The target is the IPT/TIG domain of calmodulin-binding transcription activator homolog 1 from Caenorhabditis elegans.

Target sequence: EMTPSSSSLKGGQKMLVVGGYYRKGHEYKISFGRGRMMPAVLIHAGVLSCVIPPSAKPEVVQIRVFCNGQAISTASEFTYE

The binder is a nanobody of 121 residues, numbered sequentially along its chain rather than by an antibody scheme.

Starting design: QVQLVETGGGSVQAGDSLTLSCAASERLINATFMGWYRQVPGKEREPVAALMRRSGRTNYADSVEGRFTISRDNAKNTMYLRMSSLKPEDTAVYYCAAYEFDSRGELYSYWGQGTQVTVSS

The site is largely made of strands, where the target presents nonpolar Leu16, Val18, Ile43 and Val47 together with Glu1, Thr3, Lys14 and His44. Adjoining loops contribute Gly19, Ala45 and Gly46. The nanobody meets this surface with its three binding loops, CDR1, CDR2 and CDR3, and part of its framework.

All structures and binding outcomes here are predictions from a modeled interface, not measurements. Each variant is built on and compared with the baseline, the best design up to that point.

## Variant 1: positions 52 and 55

The variant with Met52Arg and Ser55His is predicted to engage the target far less strongly than the baseline. In the baseline's CDR2, Met52 rests against target Val18 and Ser55 hydrogen-bonds to target Glu1. The variant cannot be placed reliably, so its contacts are unknown. A charge beside nonpolar Val18 is a plausible cost, as is a ring replacing a small hydroxyl.

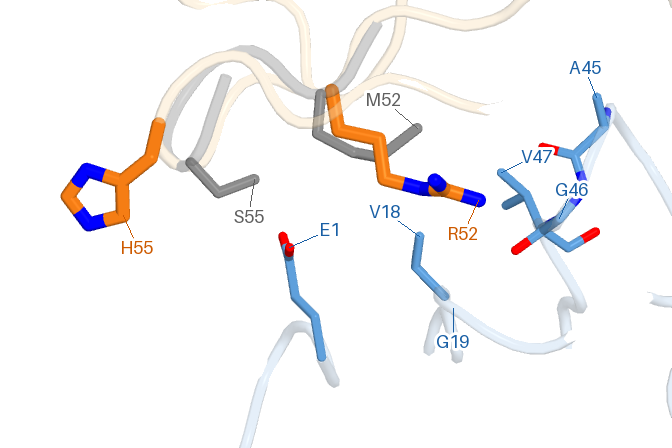
Met52Arg and Ser55His are overlaid on the earlier pose near target Glu1 and Val18, with old side chains gray, new ones orange and target residues blue. Throughout, dashed lines are the polar contacts of just the one model drawn; a bond that most other predictions lack is treated as absent in the text.

## Variant 2: positions 57 and 107

The binder is changed by Arg57Met and Leu107Ser, and a large impairment of binding is predicted. Arg57 in CDR2 lies against target Gly19 and hydrogen-bonds to its backbone, while Leu107 in CDR3 grazes target Lys14, Leu16 and Ile43. No dependable complex emerges. Methionine cannot supply arginine's hydrogen bond and serine offers little nonpolar surface, so either edit could be responsible.

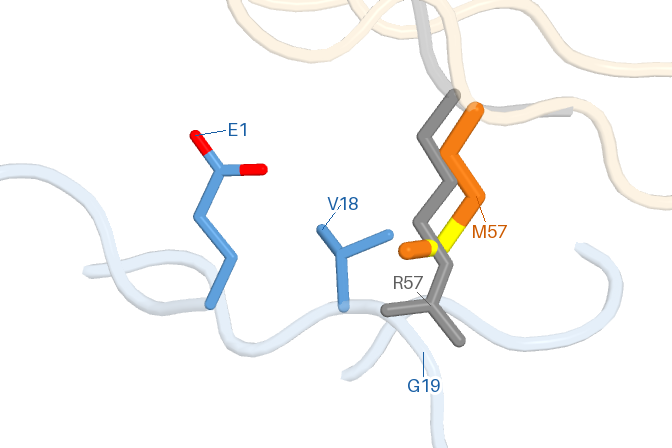
Arg57Met is shown with target Glu1, Val18 and Gly19.

## Variant 3: positions 104 and 105

Modeling places Arg104Tyr with Gly105Trp below the baseline. In CDR3, Arg104 only brushes target Gln13, but Gly105 makes a backbone-to-backbone hydrogen bond with target Lys14. The variant's position on the target is uncertain. Glycine allows backbone shapes that other residues resist, so tryptophan may disturb this pairing, although the tyrosine could also contribute.

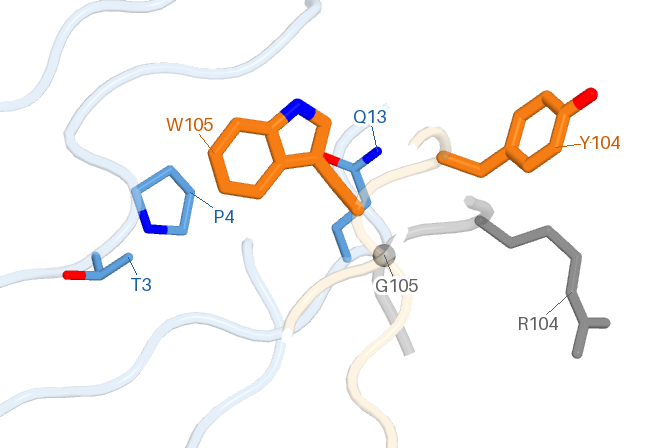
Arg104Tyr and Gly105Trp are shown with target Thr3, Pro4 and Gln13.

## Variant 4: position 106

In the Glu106Asp variant, the predicted association with the target is about as strong as in the baseline, which is retained. Glu106 in CDR3 forms a salt bridge with target Lys14, whereas aspartate, one carbon shorter, hardly reaches that lysine. The bridge therefore appears to contribute little, as is common for ion pairs that compete with water.

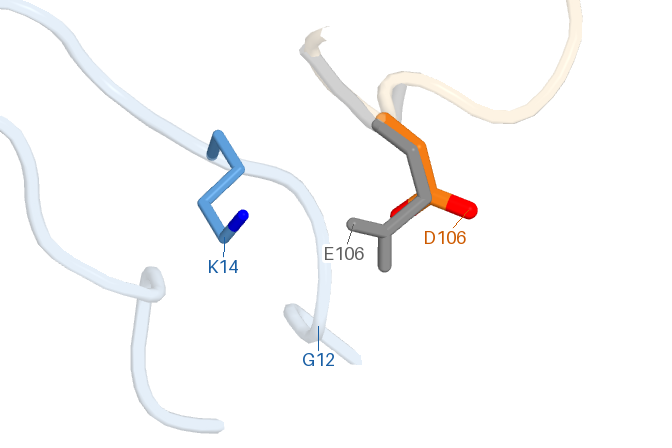
Glu106Asp is shown with target Gly12 and Lys14.

## Variant 5: positions 31 and 106

Together, Ala31Leu and Glu106Gln make the binder a better predicted partner, and both enter the baseline. Position 31 in CDR1 has no persistent target contact before or after. At 106, the salt bridge to target Lys14 gives way to a hydrogen bond with the backbone of target Gly12. Glutamine keeps glutamate's reach and adds a hydrogen-bond donor, a plausible source of the gain, though an indirect effect of Leu31 cannot be excluded.

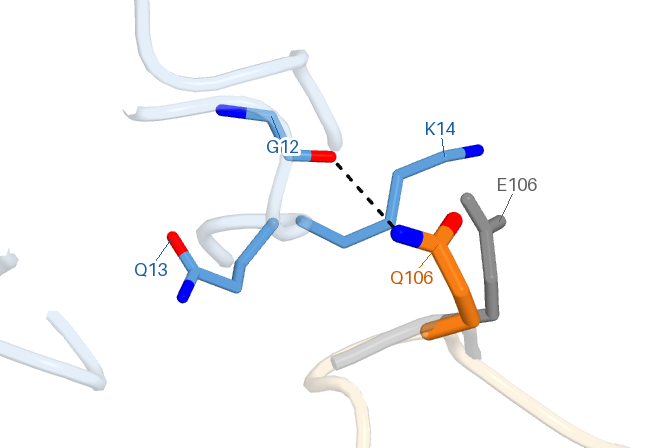
Glu106Gln is shown with target Gly12, Gln13 and Lys14.

## Variant 6: positions 57 and 101

With Arg57Tyr and Phe101Ala, the binder is expected to engage the target much more weakly than the baseline. The edits replace the arginine bonded to the backbone of target Gly19 and the CDR3 ring that covers target Thr3, Lys14 and Leu16. The model finds no convincing placement. Alanine is probably too small to cover that patch, and tyrosine may not reproduce arginine's bonding geometry.

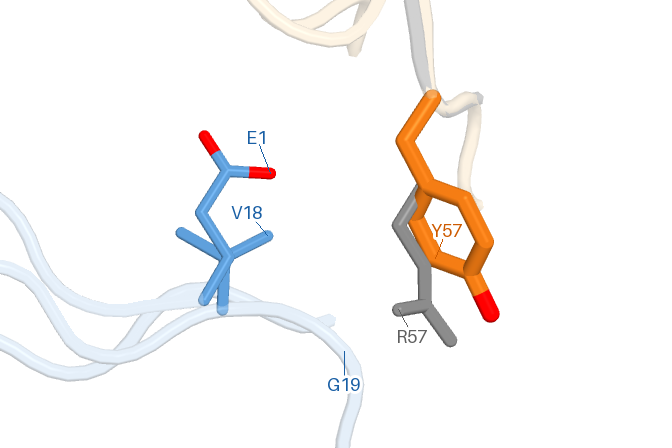
Arg57Tyr is overlaid on the earlier pose near target Glu1, Val18 and Gly19.

## Variant 7: positions 104 and 107

The edits are Arg104Val and Leu107Asp, and what follows is a severe predicted loss of binding. In the baseline, Arg104 has only a glancing contact with target Gln13, while Leu107 leans on target Lys14. The new arrangement is unresolved. Aspartate might seem a natural partner for lysine, but lysine also has a hydrocarbon stem, which may be what leucine recognizes. The valine's share of the loss is unknown.

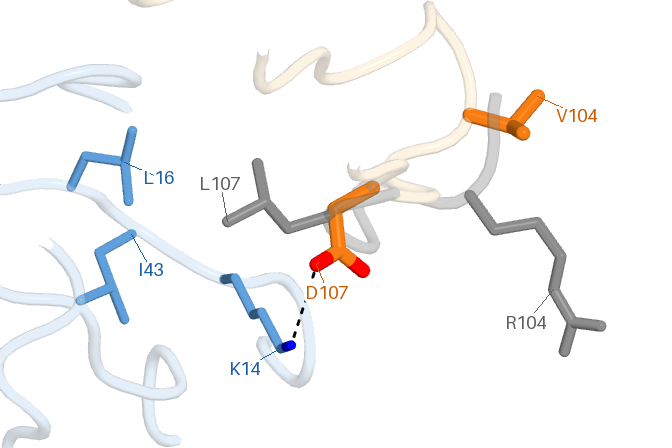
Arg104Val and Leu107Asp are shown with target Lys14, Leu16 and Ile43.

## Variant 8: position 106

The computed ranking puts Gln106Trp far below the baseline. Glutamine hydrogen-bonds to the backbone of target Gly12, and with tryptophan no reliable complex is found. This edit stands alone, so the loss belongs to it. Since even aspartate, with little target contact, was tolerated earlier, the ring's bulk probably matters beyond the loss of a hydrogen bond.

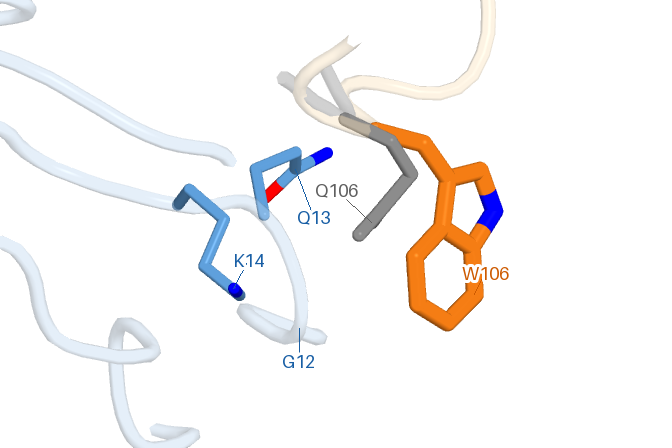
Gln106Trp is shown with target Gly12, Gln13 and Lys14.

## Variant 9: positions 32 and 52

In the variant with Thr32Leu and Met52Thr, the modeled association is weaker than in the baseline. Thr32 in CDR1 skims target Leu16, and Met52 lies across target Val18 and Val47. The variant has no well-defined placement. Threonine may be too short and polar to span the valines, or leucine may crowd CDR1.

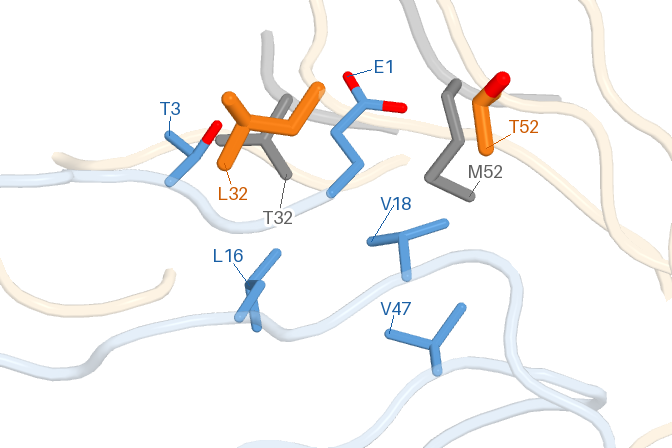
Thr32Leu and Met52Thr are shown with target Glu1, Thr3, Leu16, Val18 and Val47.

## Variant 10: positions 101 and 106

Phe101Tyr with Gln106Phe makes predicted binding much worse. Phe101 contacts target Thr3, Lys14 and Leu16, and Gln106 bonds to target Gly12, but the variant's contacts cannot be established. Phenylalanine at 106 has no hydrogen-bonding group and repeats the aromatic bulk of tryptophan. That could account for the result, leaving the added hydroxyl at 101 unjudged.

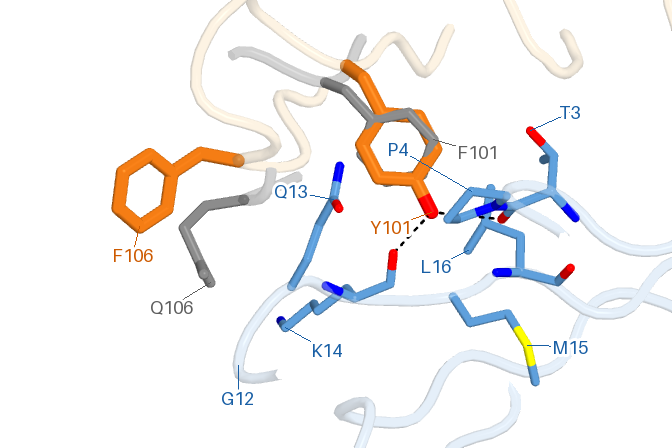
Phe101Tyr and Gln106Phe are shown with target Thr3, Pro4 and Gly12 through Leu16.

## Variant 11: positions 33 and 105

The variant carrying Phe33Gln and Gly105Pro is predicted to hold the target far less firmly than the baseline. Phe33 in CDR1 sits against target Leu16, Ile43, His44 and Val47, and Gly105 pairs with the backbone of target Lys14. No trustworthy arrangement results. Glutamine brings polarity to a mostly nonpolar patch, while proline restricts the backbone and lacks an amide hydrogen. Either could be disruptive.

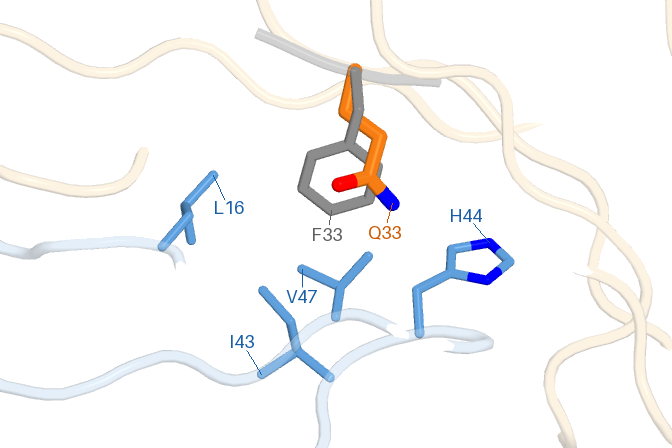
Phe33Gln is overlaid on the earlier pose near target Leu16, Ile43, His44 and Val47.

## Variant 12: positions 59 and 101

The binder receives Asn59Asp and Phe101Leu, and its computed binding is heavily impaired. Asn59 in CDR2 fits against target Ala45 and Gly46, and Phe101 covers target Thr3, Lys14 and Leu16. The model leaves the new complex unsettled. Aspartate may bring an uncompensated charge to the target loop, and leucine may lack the ring's breadth.

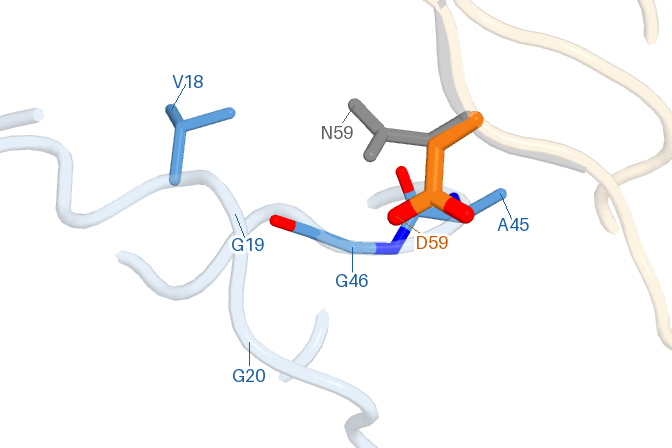
Asn59Asp is overlaid on the earlier pose near target Val18, Gly19, Gly20, Ala45 and Gly46.

## Variant 13: positions 59 and 107

Prediction ranks Asn59Tyr with Leu107Val far beneath the baseline. The original residues touch target Ala45 and Gly46, and target Lys14, respectively, but their replacements cannot be located with confidence. Tyrosine may be too large for the close approach to the loop, while valine may fall short of the lysine.

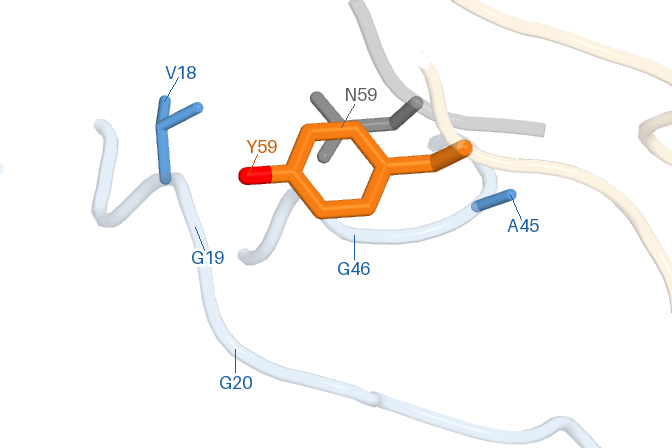
Asn59Tyr is shown with target Val18, Gly19, Gly20, Ala45 and Gly46.

## Variant 14: positions 33 and 108

With Phe33Leu and Tyr108Val, the predicted association is stronger than in the baseline, and both edits are carried forward. Leu33 keeps the contacts with target Ile43, His44 and Val47 and gives up Leu16. Position 108 in CDR3 makes no lasting target contact in either form. An aromatic ring thus seems unnecessary at 33, where leucine preserves the nonpolar character that glutamine lacked. The contacts do not reveal which edit brings the gain.

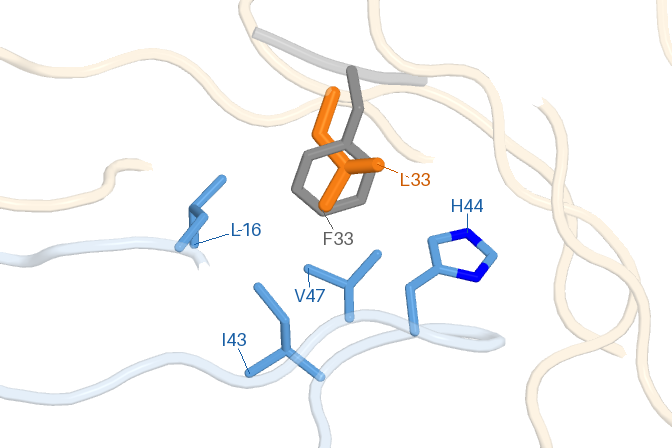
Phe33Leu is shown with target Leu16, Ile43, His44 and Val47.

## Variant 15: position 55

Ser55Ile makes the binder a poorer predicted partner. Serine hydrogen-bonds to target Glu1, whereas isoleucine merely rests against it. Contact survives, but a polar partner is replaced by hydrocarbon, which probably explains the loss. Taken with the earlier histidine variant, this suggests that a small hydroxyl suits the position.

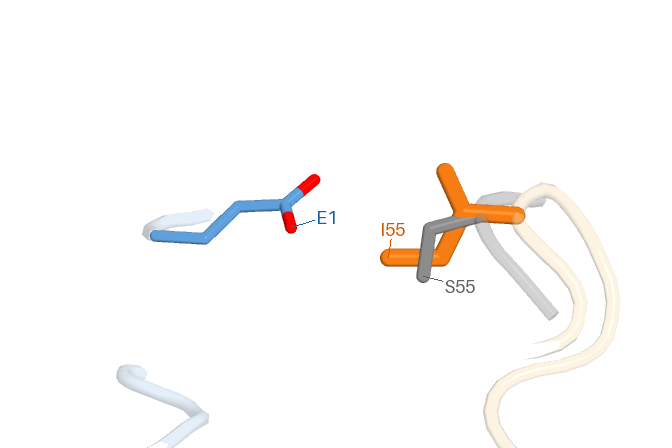
Ser55Ile is shown with target Glu1.

## Variant 16: position 106

The Gln106Ser variant is expected to engage the target less strongly than the baseline. The hydrogen bond to the backbone of target Gly12 disappears, and serine only grazes target Lys14. Binder Phe101 picks up a contact with target Thr3, evidently without making up the difference. Serine is polar but seems too short, supporting a role for glutamine's reach.

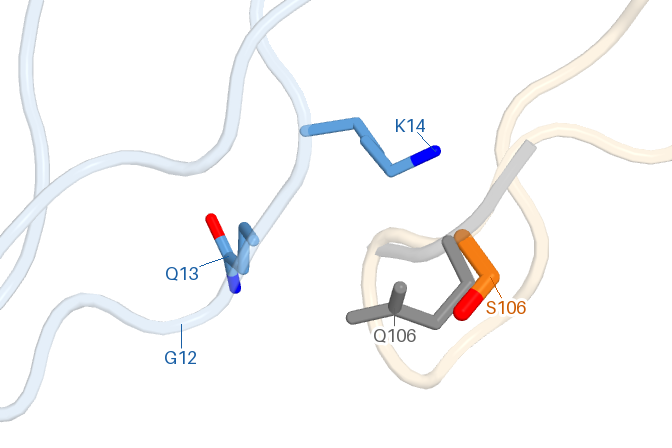
Gln106Ser is shown with target Gly12, Gln13 and Lys14.

## Variant 17: position 53

The binder is changed by Arg53Ile, and the predicted consequence is enhanced binding, so the edit joins the baseline. Neither residue at this CDR2 position stays in contact with the target. Elsewhere, binder Phe101 gains contact with target Thr3, and binder Leu33 loses contact with target Ile43. These shifts do not clearly explain the improvement, which may arise indirectly through loop shape or the removal of a charge.

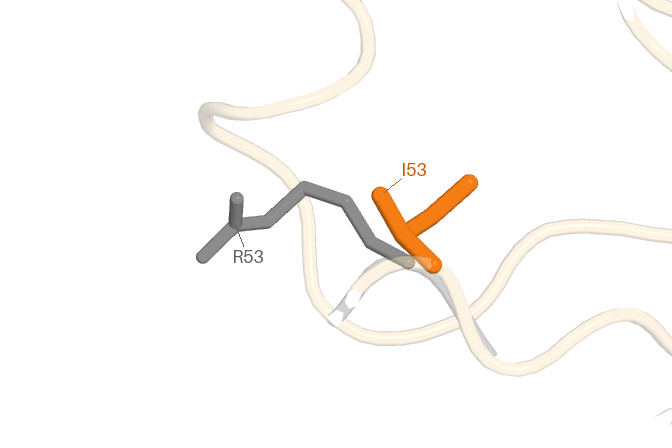
Arg53Ile is shown with no target residue close enough to be drawn.

## Variant 18: positions 52 and 59

Modeling puts Met52Asn with Asn59Val far below the baseline. Methionine's contact with target Val18 dwindles to light touches on Glu1, Thr3 and Val18. Val59 lies against target Gly19, Ala45 and Gly46, but lacks the hydrogen bond that Asn59 by now makes to the Gly19 backbone.

Binder Leu33 also loses target His44, and binder Arg57 loses target Val18. New hydrogen bonds from the binder's Trp36 backbone to target His44, and from binder Asp62 to target Tyr21, do not compensate. Each edit plausibly puts the wrong chemistry in place: polar against a valine, nonpolar against a backbone.

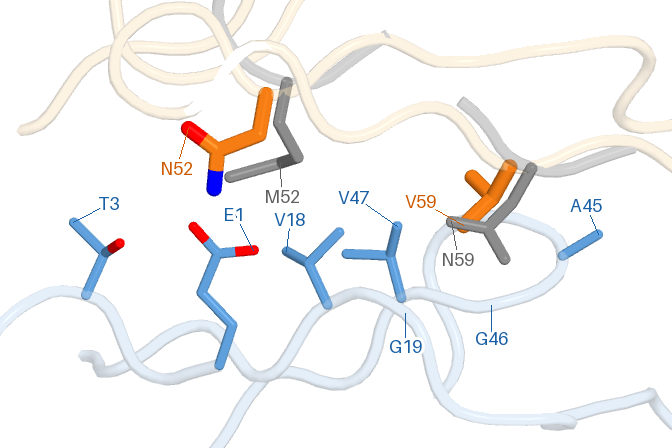
Met52Asn and Asn59Val are shown with target Glu1, Thr3, Val18, Gly19, Ala45, Gly46 and Val47.

## The resulting design

The best design is variant 17, which carries Ala31Leu, Phe33Leu, Arg53Ile, Glu106Gln and Tyr108Val. It is predicted to bind far better than the starting design, with a confidently modeled interface.

Final design: QVQLVETGGGSVQAGDSLTLSCAASERLINLTLMGWYRQVPGKEREPVAALMIRSGRTNYADSVEGRFTISRDNAKNTMYLRMSSLKPEDTAVYYCAAYEFDSRGQLVSYWGQGTQVTVSS

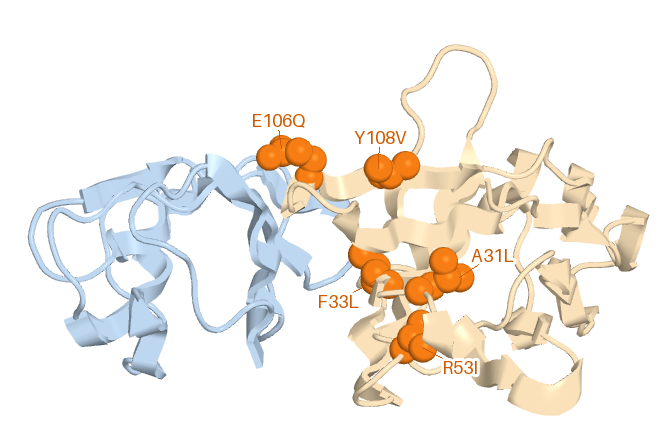
The whole complex is shown with the target pale blue, the binder pale orange and the side chains that differ from the start as orange spheres.

## What the target asks of a binder

The predictions favor nonpolar side chains over the target's strands: binder Leu33 against His44 and Val47, Met52 against Val18, Phe101 over Thr3, Lys14 and Leu16, and Leu107 beside Lys14. Around these they favor hydrogen bonds, mostly to the target's backbone: binder Arg57 and Asn59 to Gly19, Gly105 to Lys14, and Gln106 to Gly12, with Ser55 bonding to Glu1.

The framework contributes through positions never edited. Binder Tyr37 bonds to the backbone of target Ile43 and, with Pro47, Ala49 and CDR2's Ala50, surrounds target His44. Binder Asp62 forms a salt bridge with target Arg23.

Single edits give the firmest guidance, favoring serine over isoleucine at 55, glutamine over serine or tryptophan at 106, and isoleucine over arginine at 53, away from the interface. Paired edits argue more tentatively against polar residues at 33, 52 and 107, and against replacing Arg57, Asn59, Phe101 or Gly105. In these models, a long neutral amide that reaches the target's backbone appears more useful than a salt bridge to Lys14.